The target was an HPt domain-containing protein from the Bacteroidota/Chlorobiota group.

Target sequence: MKTPYNYKFINTEYLYGVSENNDFLKKIFSLFKEQVQTLKKELPEFLNTKNYEDLAELIHKAKSSISIFGMTEQAESLKLLEKDIRNSLNPETYKDRIFDFISDCENAVSEIKILENTLS

Starting antibody Fv, numbered sequentially along each chain: VH: QVQLVQSGAEVKKPGSSVKVSCKASGGTFGSNTLSWVRQAPGQGLEWMGRIYLVLGITNYAQKFQGRVTITADKSTSTAYMELSSLRSEDTAVYYCARTVRFSYTDYLLRGMAVWGQGTAVTVSS VL: DIQMTQSPSSLSASVGDRVTITCRASQSISKLLSWYQQKPGKAPKLLIYAASNLQSGVPSRFSGSGSGTDFTLTITSLQPEDFATYYCQQRFSDSYTFGQGTKVEIK

Structure prediction before any mutation:
Amino acid sequence: MKTPYNYKFINTEYLYGVSENNDFLKKIFSLFKEQVQTLKKELPEFLNTKNYEDLAELIHKAKSSISIFGMTEQAESLKLLEKDIRNSLNPETYKDRIFDFISDCENAVSEIKILENTLS
Amino acid sequence: QVQLVQSGAEVKKPGSSVKVSCKASGGTFGSNTLSWVRQAPGQGLEWMGRIYLVLGITNYAQKFQGRVTITADKSTSTAYMELSSLRSEDTAVYYCARTVRFSYTDYLLRGMAVWGQGTAVTVSS
Amino acid sequence: DIQMTQSPSSLSASVGDRVTITCRASQSISKLLSWYQQKPGKAPKLLIYAASNLQSGVPSRFSGSGSGTDFTLTITSLQPEDFATYYCQQRFSDSYTFGQGTKVEIK
């Protein structure tokens, strides 16, 4: 019997509802890790250059990706942020909200690595 | 609970530099941002700058731009503040502080809730 | 940087008094304001965030209000442990400036 890890960012029950196939899950994990690297590079760049159209689109795509992992609160936060960006509202808040999301993604990747070690 | 533990007191000469450390104890940093704040004897709090821990991106108060460098080392869970070209006016207690998010969806709900114990830096000839 | 001006700089009060401290920002900061309490030789302690939200473990006699440029911290029955210096701080800009502080002393 393995000692349970208390997952705070990913929802393992939700994720196992998507698939119980370990090879498929490992593929999903790999794709998400790659996407997080892209987000870490491109989100700050679009923000700094005030490329709000591409910023909103990338946030939209990220919202779909994290939903696979049951990250419901982060997905709602991204929904609200996307709406603000597309409506040119509250631009002074974007930086903290984006960097908070990137931090949540890094924490999710760390939890995915722990979960991955439990798969055969 | 994560605690912030800072390096010990330092005595420095004018024109030199000081590097103060801030280590997360009992866990990892965990928060997205960490700030440095100083307080000269008998004076108020003065925000110096912050670092976004995941990306290493910094913002500094205008007064300290060009003299302060804030860094972090994730492998040791330690952040650093280096202040160069020291003057007697830089004599102060230097604090690190971590911003805590009280909500994932309401970006207003955050504050600097976790503080280090402070590091006394004395600049004298 | 956004300038934060506190008033008064100091005050004397008795246990049981109602105390009001104000903080004015040089430009609108929405509700992105925090209040801190600091006792001699100690690190600051977060009391209130986002203008009016009470930090966990802070007594209900503390309250905050305001939006835009004018903010108030109120203590509705001053206790012996409340004698301290209080600071406001804005988080609207990239430079998180503090007010100069208000020292609350026992009368």
């Amino acid at each position: 019997m393995k000692t349970p890890y208390n997952y705070k960012f990913i929802n393992t029950e939700y994720l196992y509802g998507v698939s119980e196939n370990n090879d498929f899950l490992k593929k999903i994990f790999s794709l998400f890790k790659e996407q997080v690297q892209t987000l870490k590079k491109e989100l700050p760049e679009f923000l700094n250059t005030k490329n709000y159209e591409d910023l909103a689109e990338l946030i939209h795509k990220a919202k779909s990706s994290i939903s696979i992992f049951g990250m419901t609160e982060q997905a709602e936060s991204l929904k609200l942020l996307e709406k603000d960006i597309r409506n040119s509202l509250n631009p002074e808040t974007y930086k903290d909200r984006i960097f908070d999301f990137i931090s949540d993604c890094e924490n999710a990747v760390s939890e995915i690595k722990i979960l991955e070690n439990t798969l055969s | 609970q994560v605690q912030l533990v800072q390096s010990g007191a330092e005595v420095k000469k004018p024109g030199s530099s000081v590097k103060v450390s801030c280590k997360a104890s009992g866990g990892t940093f965990g928060s997205n941002t960490l700030s440095w704040v100083r307080q000269a004897p008998g004076q108020g709090l003065e925000w110096m700058g912050r670092i976004y821990l995941v990306l290493g991106i910094t913002n500094y108060a205008q007064k300290f731009q060009g003299r302060v460098t804030i860094t972090a080392d994730k492998s040791t869970s330690t952040a650093y503040m280096e202040l160069s070209s020291l003057r007697s006016e830089d004599t102060a207690v230097y604090y690190c502080a971590r911003t805590v998010r009280f909500s994932y969806t309401d970006y207003l709900l955050r504050g600097m809730a976790v503080w280090g114990q402070g590091t006394a830096v004395t600049v004298s000839s | 940087d956004i300038q934060m001006t506190q008033s008064p700089s100091s005050l004397s009060a008795s246990v049981g008094d109602r105390v009001t401290i104000t903080c004015r920002a040089s430009q609108s900061i929405s509700k992105l304001l925090s209040w801190y309490q600091q006792k001699p030789g100690k690190a600051p302690k977060l009391l209130i965030y986002a203008a009016s939200n009470l930090q966990s473990g802070v007594p209900s006699r503390f309250s905050g209000s305001g939006s835009g440029t004018d903010f108030t911290l109120t203590i509705t029955s001053l206790q012996p442990e409340d004698f301290a210096t209080y600071y406001c701080q804005q988080r609207f800009s990239d430079s998180y400036t503090f007010g100069q502080g208000t020292k609350v002393e026992i009368k």

The structures and binding outcomes described here were all computed, and nothing was measured at the bench.

## Round 1: VH Tyr52 and Tyr104

VH p.Tyr52His and VH p.Tyr104Thr together left predicted binding essentially unchanged, so the starting Fv remained the working design. VH Tyr52 had lain against target Lys95 and Phe99 and hydrogen-bonded to Asp96, whereas the shorter histidine kept only the Phe99 contact. VH Tyr104 had rested on target Glu73 and made a backbone hydrogen bond to Ser77. Threonine gave up that bond but stayed against Glu73, hydrogen-bonded to it and also touched Gln74. Gains and losses may have cancelled, although neither mutation was tried alone.

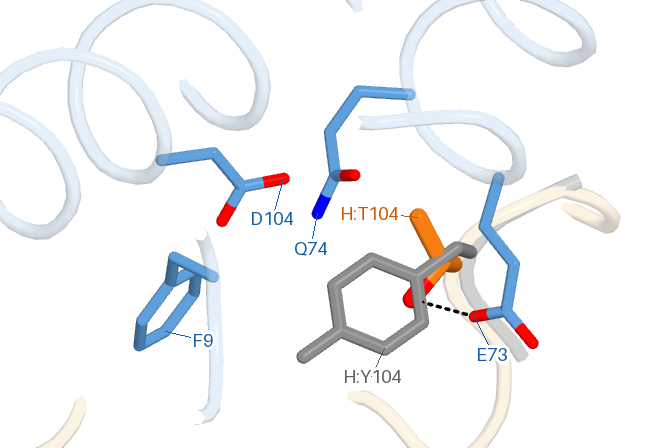
VH p.Tyr104Thr is shown with the old side chain in gray, the new one in orange, and target Phe9, Glu73, Gln74 and Asp104 in blue. Only one of the repeated predictions is pictured each time, with dashes for its possible hydrogen bonds; the text follows the consensus of the predictions, so the two can differ.

## Round 2: VH Tyr107

With VH p.Tyr107Pro, the modelled interaction got stronger, and the mutation entered the working design. Tyrosine and proline both sat against target Thr93 and Arg97, so the contacts did not explain the gain. Proline restricts the backbone and may have steadied CDR-H3 in a suitable conformation while still offering a small nonpolar surface to the target helix.

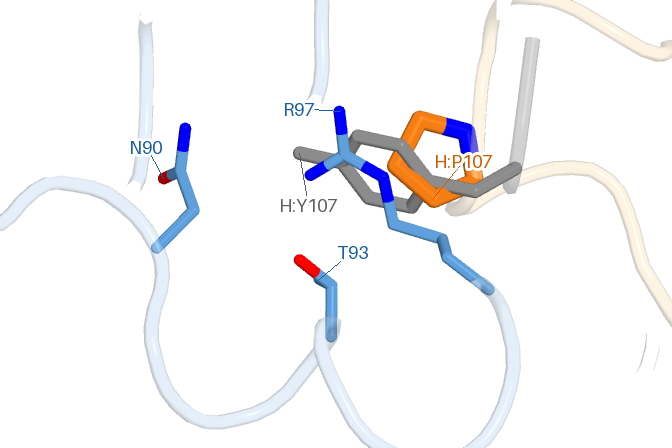
VH p.Tyr107Pro is shown with target Asn90, Thr93 and Arg97.

## Round 3: VH Val54

VH p.Val54Pro was predicted to be very harmful and was dropped. Valine, in CDR-H2, had contacted target Ser103 and Glu106, but proline reached only Ser103. Nearby, VH Ser31 gained a backbone hydrogen bond to target Ser103 while VH Asn32 lost its contact with that residue. Proline has no backbone NH and allows few conformations, so it may have distorted this turn as well as removing valine's branched surface.

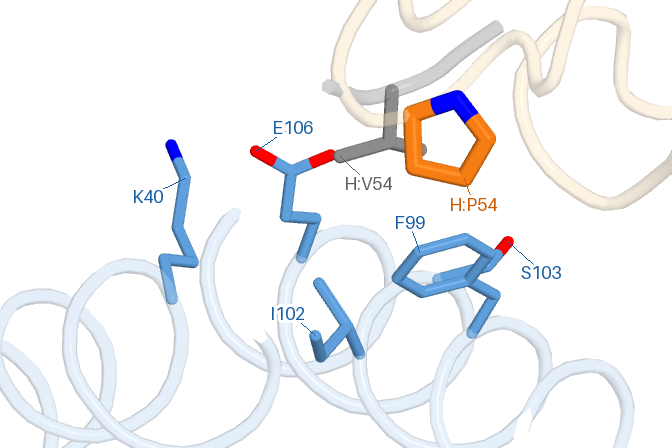
VH p.Val54Pro is shown with target Lys40, Phe99, Ile102, Ser103 and Glu106.

## Round 4: VH Tyr52 and Arg110

Combining VH p.Tyr52Glu with VH p.Arg110Tyr sharply reduced predicted binding, and neither was kept. The variant could not be placed reliably on the target, so its contacts were unknown. In the working design, VH Tyr52 had engaged target Lys95, Asp96 and Phe99, while VH Arg110 had leaned on Asp96 and formed a salt bridge with Asp100. Adding a negative charge and removing a positive one beside these aspartates plausibly spoiled the electrostatic match, but the blame could not be divided between the mutations.

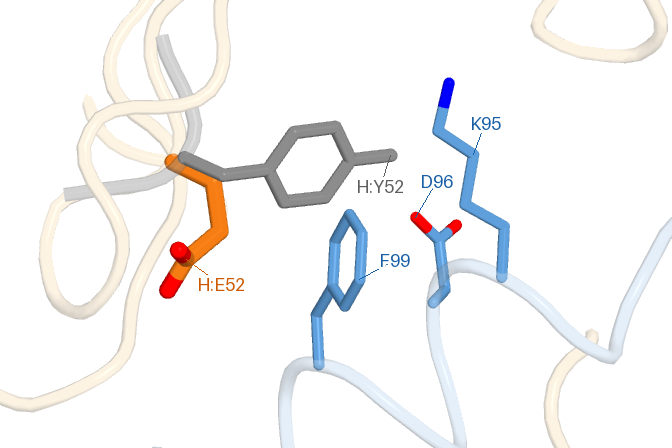
VH p.Tyr52Glu is overlaid on the earlier design's pose, beside target Lys95, Asp96 and Phe99.

## Round 5: VH Tyr104

VH p.Tyr104Arg probably weakened the modelled interaction, and tyrosine was retained. In the working design, the tyrosine now lay across both target Glu73 and Gln74, with its backbone hydrogen bond to Ser77. Arginine stayed against Glu73 and formed a salt bridge with it, but lost Gln74 and Ser77. A surface charge pair has to compete with water, and this one may not have repaid the lost contacts.

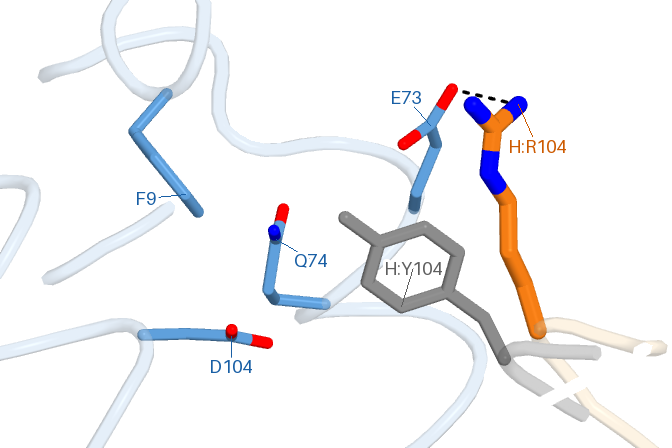
VH p.Tyr104Arg is shown with target Phe9, Glu73, Gln74 and Asp104.

## Round 6: VH Asn32 and Leu108

The pair VH p.Asn32Gly and VH p.Leu108Tyr improved predicted binding, and both were carried forward. VH Leu108 had only grazed target Thr93. Tyrosine, with its broad ring and polar tip, settled against Asn90, Glu92 and Thr93 and hydrogen-bonded to Asn90 and Glu92, a good chemical fit for this polar patch.

In CDR-H1, VH Asn32 had contacted target Ser103, whereas glycine merely brushed Asp100. Elsewhere, VH Val54 gained contact with target Phe99 and Ile102, and VL Leu32 with target Glu92. The tyrosine made the most visible additions, but removing the asparagine side chain may also have let the Fv seat more closely, so the credit belonged to the pair.

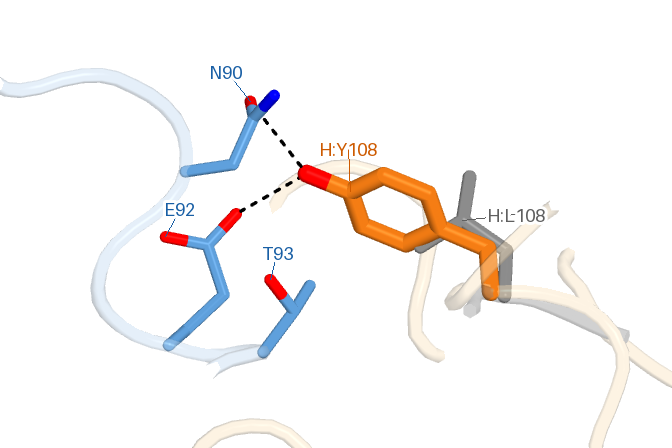
VH p.Leu108Tyr is shown with target Asn90, Glu92 and Thr93.

## Round 7: VH Gly30 and Tyr104

Together, VH p.Gly30Leu and VH p.Tyr104Lys were predicted to hurt and were set aside. Leucine kept glycine's backbone hydrogen bond to target Ser103 and added nothing of its own. Lysine preserved the contacts with target Glu73 and Ser77 and added a salt bridge to Glu73, but lost Gln74. VH Thr28 also picked up target Phe9 and Asn107, and VH Arg101 gained a salt bridge to target Asp100. The missing Gln74 contact may have outweighed these gains, though replacing a flexible glycine could have carried its own cost.

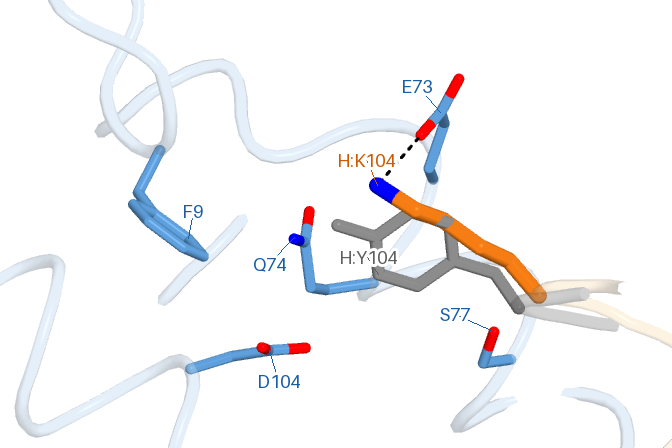
VH p.Tyr104Lys is shown with target Phe9, Glu73, Gln74, Ser77 and Asp104.

## Round 8: VH Tyr104

On its own, VH p.Tyr104Gln reduced predicted binding, so the working design stood. Glutamine kept the contact with target Glu73 and the backbone bond to Ser77, and made a further hydrogen bond to Ser77, but it no longer touched Gln74. Farther away, VH Leu55 reached target Ile102 and VH Arg101 paired with Asp100, while VH Asn59 lost its hydrogen bond to target Lys95. The result suggested that covering Glu73 and Gln74 together mattered more than an extra polar bond.

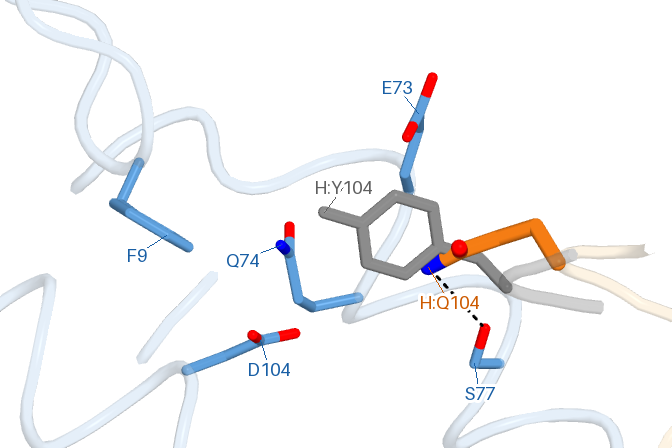
VH p.Tyr104Gln is shown with target Phe9, Glu73, Gln74, Ser77 and Asp104.

## Round 9: VH Gly32 and Tyr108

With VH p.Gly32Leu and VH p.Tyr108Leu, the modelled interaction got much weaker, and both were discarded. Returning VH position 108 to leucine erased the packing and hydrogen bonds around target Asn90, Glu92 and Thr93. The new VH Leu32 pressed against target Asp100, which glycine had scarcely reached, and VH Tyr104 gained packing against target Ser77. Losing the tyrosine's network was a likely cost, but so was placing a hydrophobic side chain against a carboxylate, and the two were not separated.

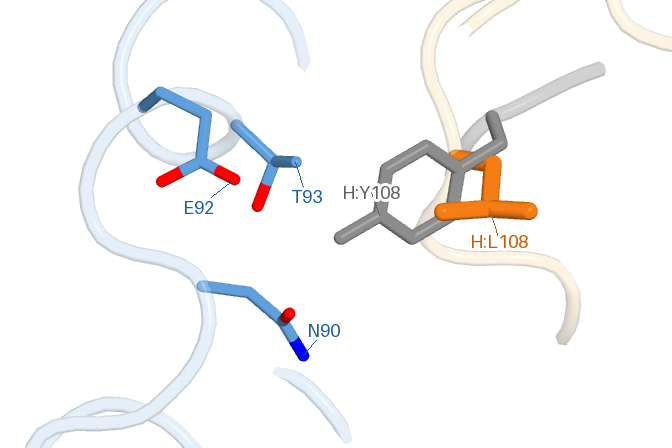
VH p.Tyr108Leu is shown with target Asn90, Glu92 and Thr93.

## Round 10: VH Arg101 and Tyr104

VH p.Arg101Lys with VH p.Tyr104Ile was predicted to be harmful, and the working design stayed as it was. Arginine had lain along target Asp100 and formed a salt bridge with target Asp104. Lysine kept the charge but paired only with Asp100, perhaps because it lacks arginine's reach and broad guanidinium group. Isoleucine held on to target Glu73 while losing Gln74 and Ser77. Either mutation, or both, could have been responsible.

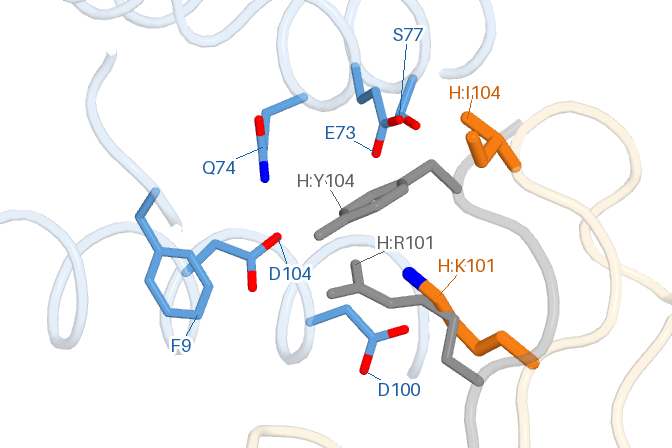
VH p.Tyr104Ile and VH p.Arg101Lys are shown with target Phe9, Glu73, Gln74, Ser77, Asp100 and Asp104.

## Round 11: VL Phe92

VL p.Phe92Tyr was predicted to be harmless but offered no advantage, and it was not adopted. Both rings rested on target Glu92 from CDR-L3, and the added hydroxyl found no hydrogen-bonding partner on the target.

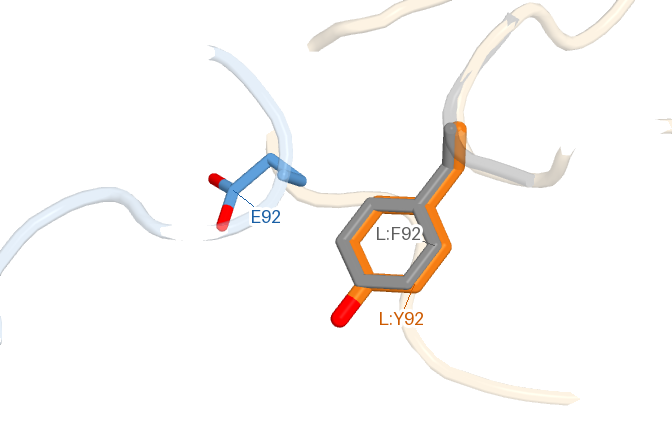
VL p.Phe92Tyr is shown with target Glu92.

## Round 12: VH Arg101

VH p.Arg101Pro greatly reduced predicted binding and was rejected. Where arginine had engaged target Asp100 and Asp104, proline made no lasting contact. The Fv also shifted on the target, with VH Val54 leaving target Phe99 and Ile102 and VH Leu55 leaving target Lys40. The arginine appeared to anchor the pose, although proline's effect on the CDR-H3 backbone may have compounded the loss of charge.

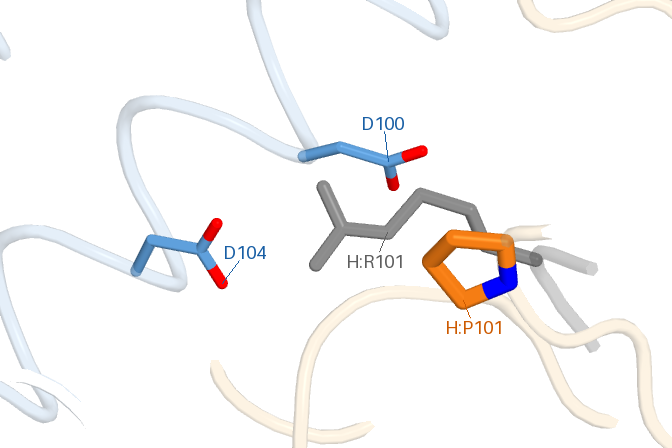
VH p.Arg101Pro is shown with target Asp100 and Asp104.

## Round 13: VH Gly30 and Ile57

VH p.Gly30Asn and VH p.Ile57Glu were jointly predicted to be helpful and joined the working design. Asparagine preserved the backbone hydrogen bond to target Ser103 and added a hydrogen bond to target Asn107. Glutamate kept isoleucine's contact with target Phe99, presumably through its methylene groups, and formed a salt bridge with Lys95. Each thus added a polar partner without giving up the old contact, though their separate contributions remained unknown.

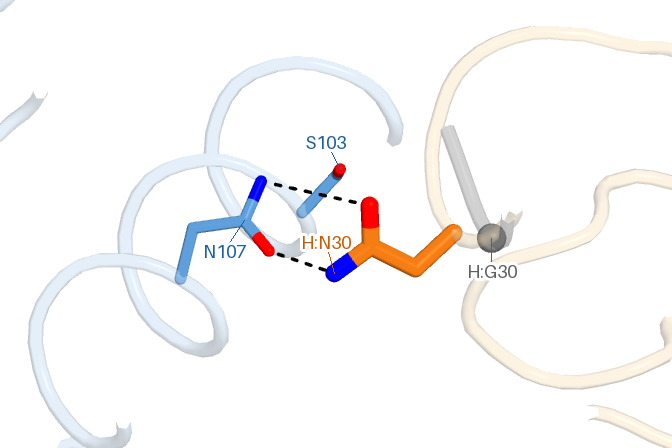
VH p.Gly30Asn is shown with target Ser103 and Asn107.

## Round 14: VH Leu109 and VL Arg91

After VH p.Leu109Ala and VL p.Arg91Tyr, predicted binding was about the same, and neither was carried forward. VH position 109 had no persistent target contact as leucine or alanine. VL Arg91 had formed a salt bridge with target Asp96, and tyrosine put nothing in its place. VH Tyr108 also lost its packing against target Asn90 and its hydrogen bond to Glu92, while VH Tyr104 gained a hydrogen bond to target Gln74. The lost interactions seemed either dispensable or offset by the other changes.

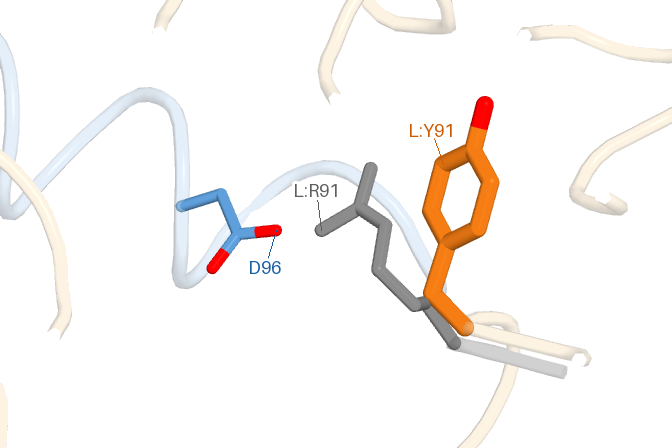
VL p.Arg91Tyr is shown with target Asp96.

## The resulting design

The best design was the one from round 13, carrying p.Gly30Asn, p.Asn32Gly, p.Ile57Glu, p.Tyr107Pro and p.Leu108Tyr in VH, with VL unaltered. Its predicted binding was greatly improved over the start, and its interface was modelled with confidence.

Final sequence: VH: QVQLVQSGAEVKKPGSSVKVSCKASGGTFNSGTLSWVRQAPGQGLEWMGRIYLVLGETNYAQKFQGRVTITADKSTSTAYMELSSLRSEDTAVYYCARTVRFSYTDPYLRGMAVWGQGTAVTVSS VL: DIQMTQSPSSLSASVGDRVTITCRASQSISKLLSWYQQKPGKAPKLLIYAASNLQSGVPSRFSGSGSGTDFTLTITSLQPEDFATYYCQQRFSDSYTFGQGTKVEIK

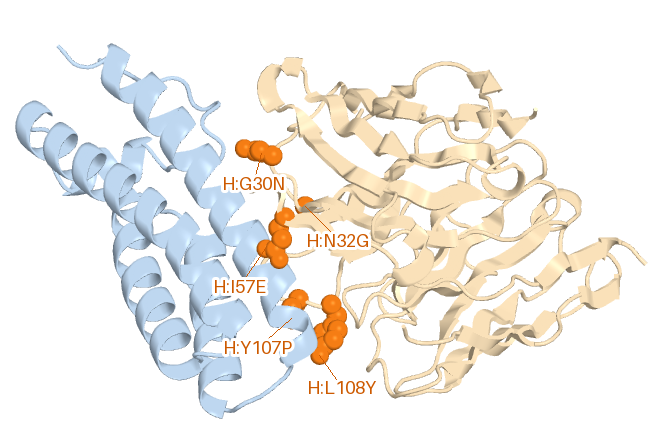
The whole final complex is shown with the target in pale blue, the binder in pale orange, and the side chains that differ from the start as orange spheres.

## What this target wants

The predictions favored a binder that met the acidic stripe of target Asp96, Asp100 and Asp104 with arginines at VH positions 101 and 110. Every variant that replaced either fared worse, although only Arg101 was changed alone. Around target Phe99, the favored arrangement was an aromatic and aliphatic cluster of VH Tyr52, Val54 and Leu55, edged by VH Glu57 pairing with target Lys95.

In CDR-H3, the models favored a compact proline at VH position 107 against target Thr93 and Arg97, and a tyrosine at 108 reaching target Asn90 and Glu92. That tyrosine was supported only together with VH Gly32, just as VH Asn30, which bonded to target Asn107, was supported only together with VH Glu57. VH position 104 appeared to need a side chain covering both target Glu73 and Gln74. Tyrosine did so, as did threonine in a neutral pair, whereas arginine, lysine, glutamine and isoleucine all missed Gln74 in variants that were predicted to be weaker or probably weaker.

The changes tried at VH position 109 and VL positions 91 and 92 made little difference. The predictions argued against proline at VH positions 54 and 101, and against trading the Gln74 contact for a salt bridge or hydrogen bond. Less directly, because the evidence came from paired mutations, they also argued against an acid at VH position 52 and a bulky hydrophobic residue at VH position 32.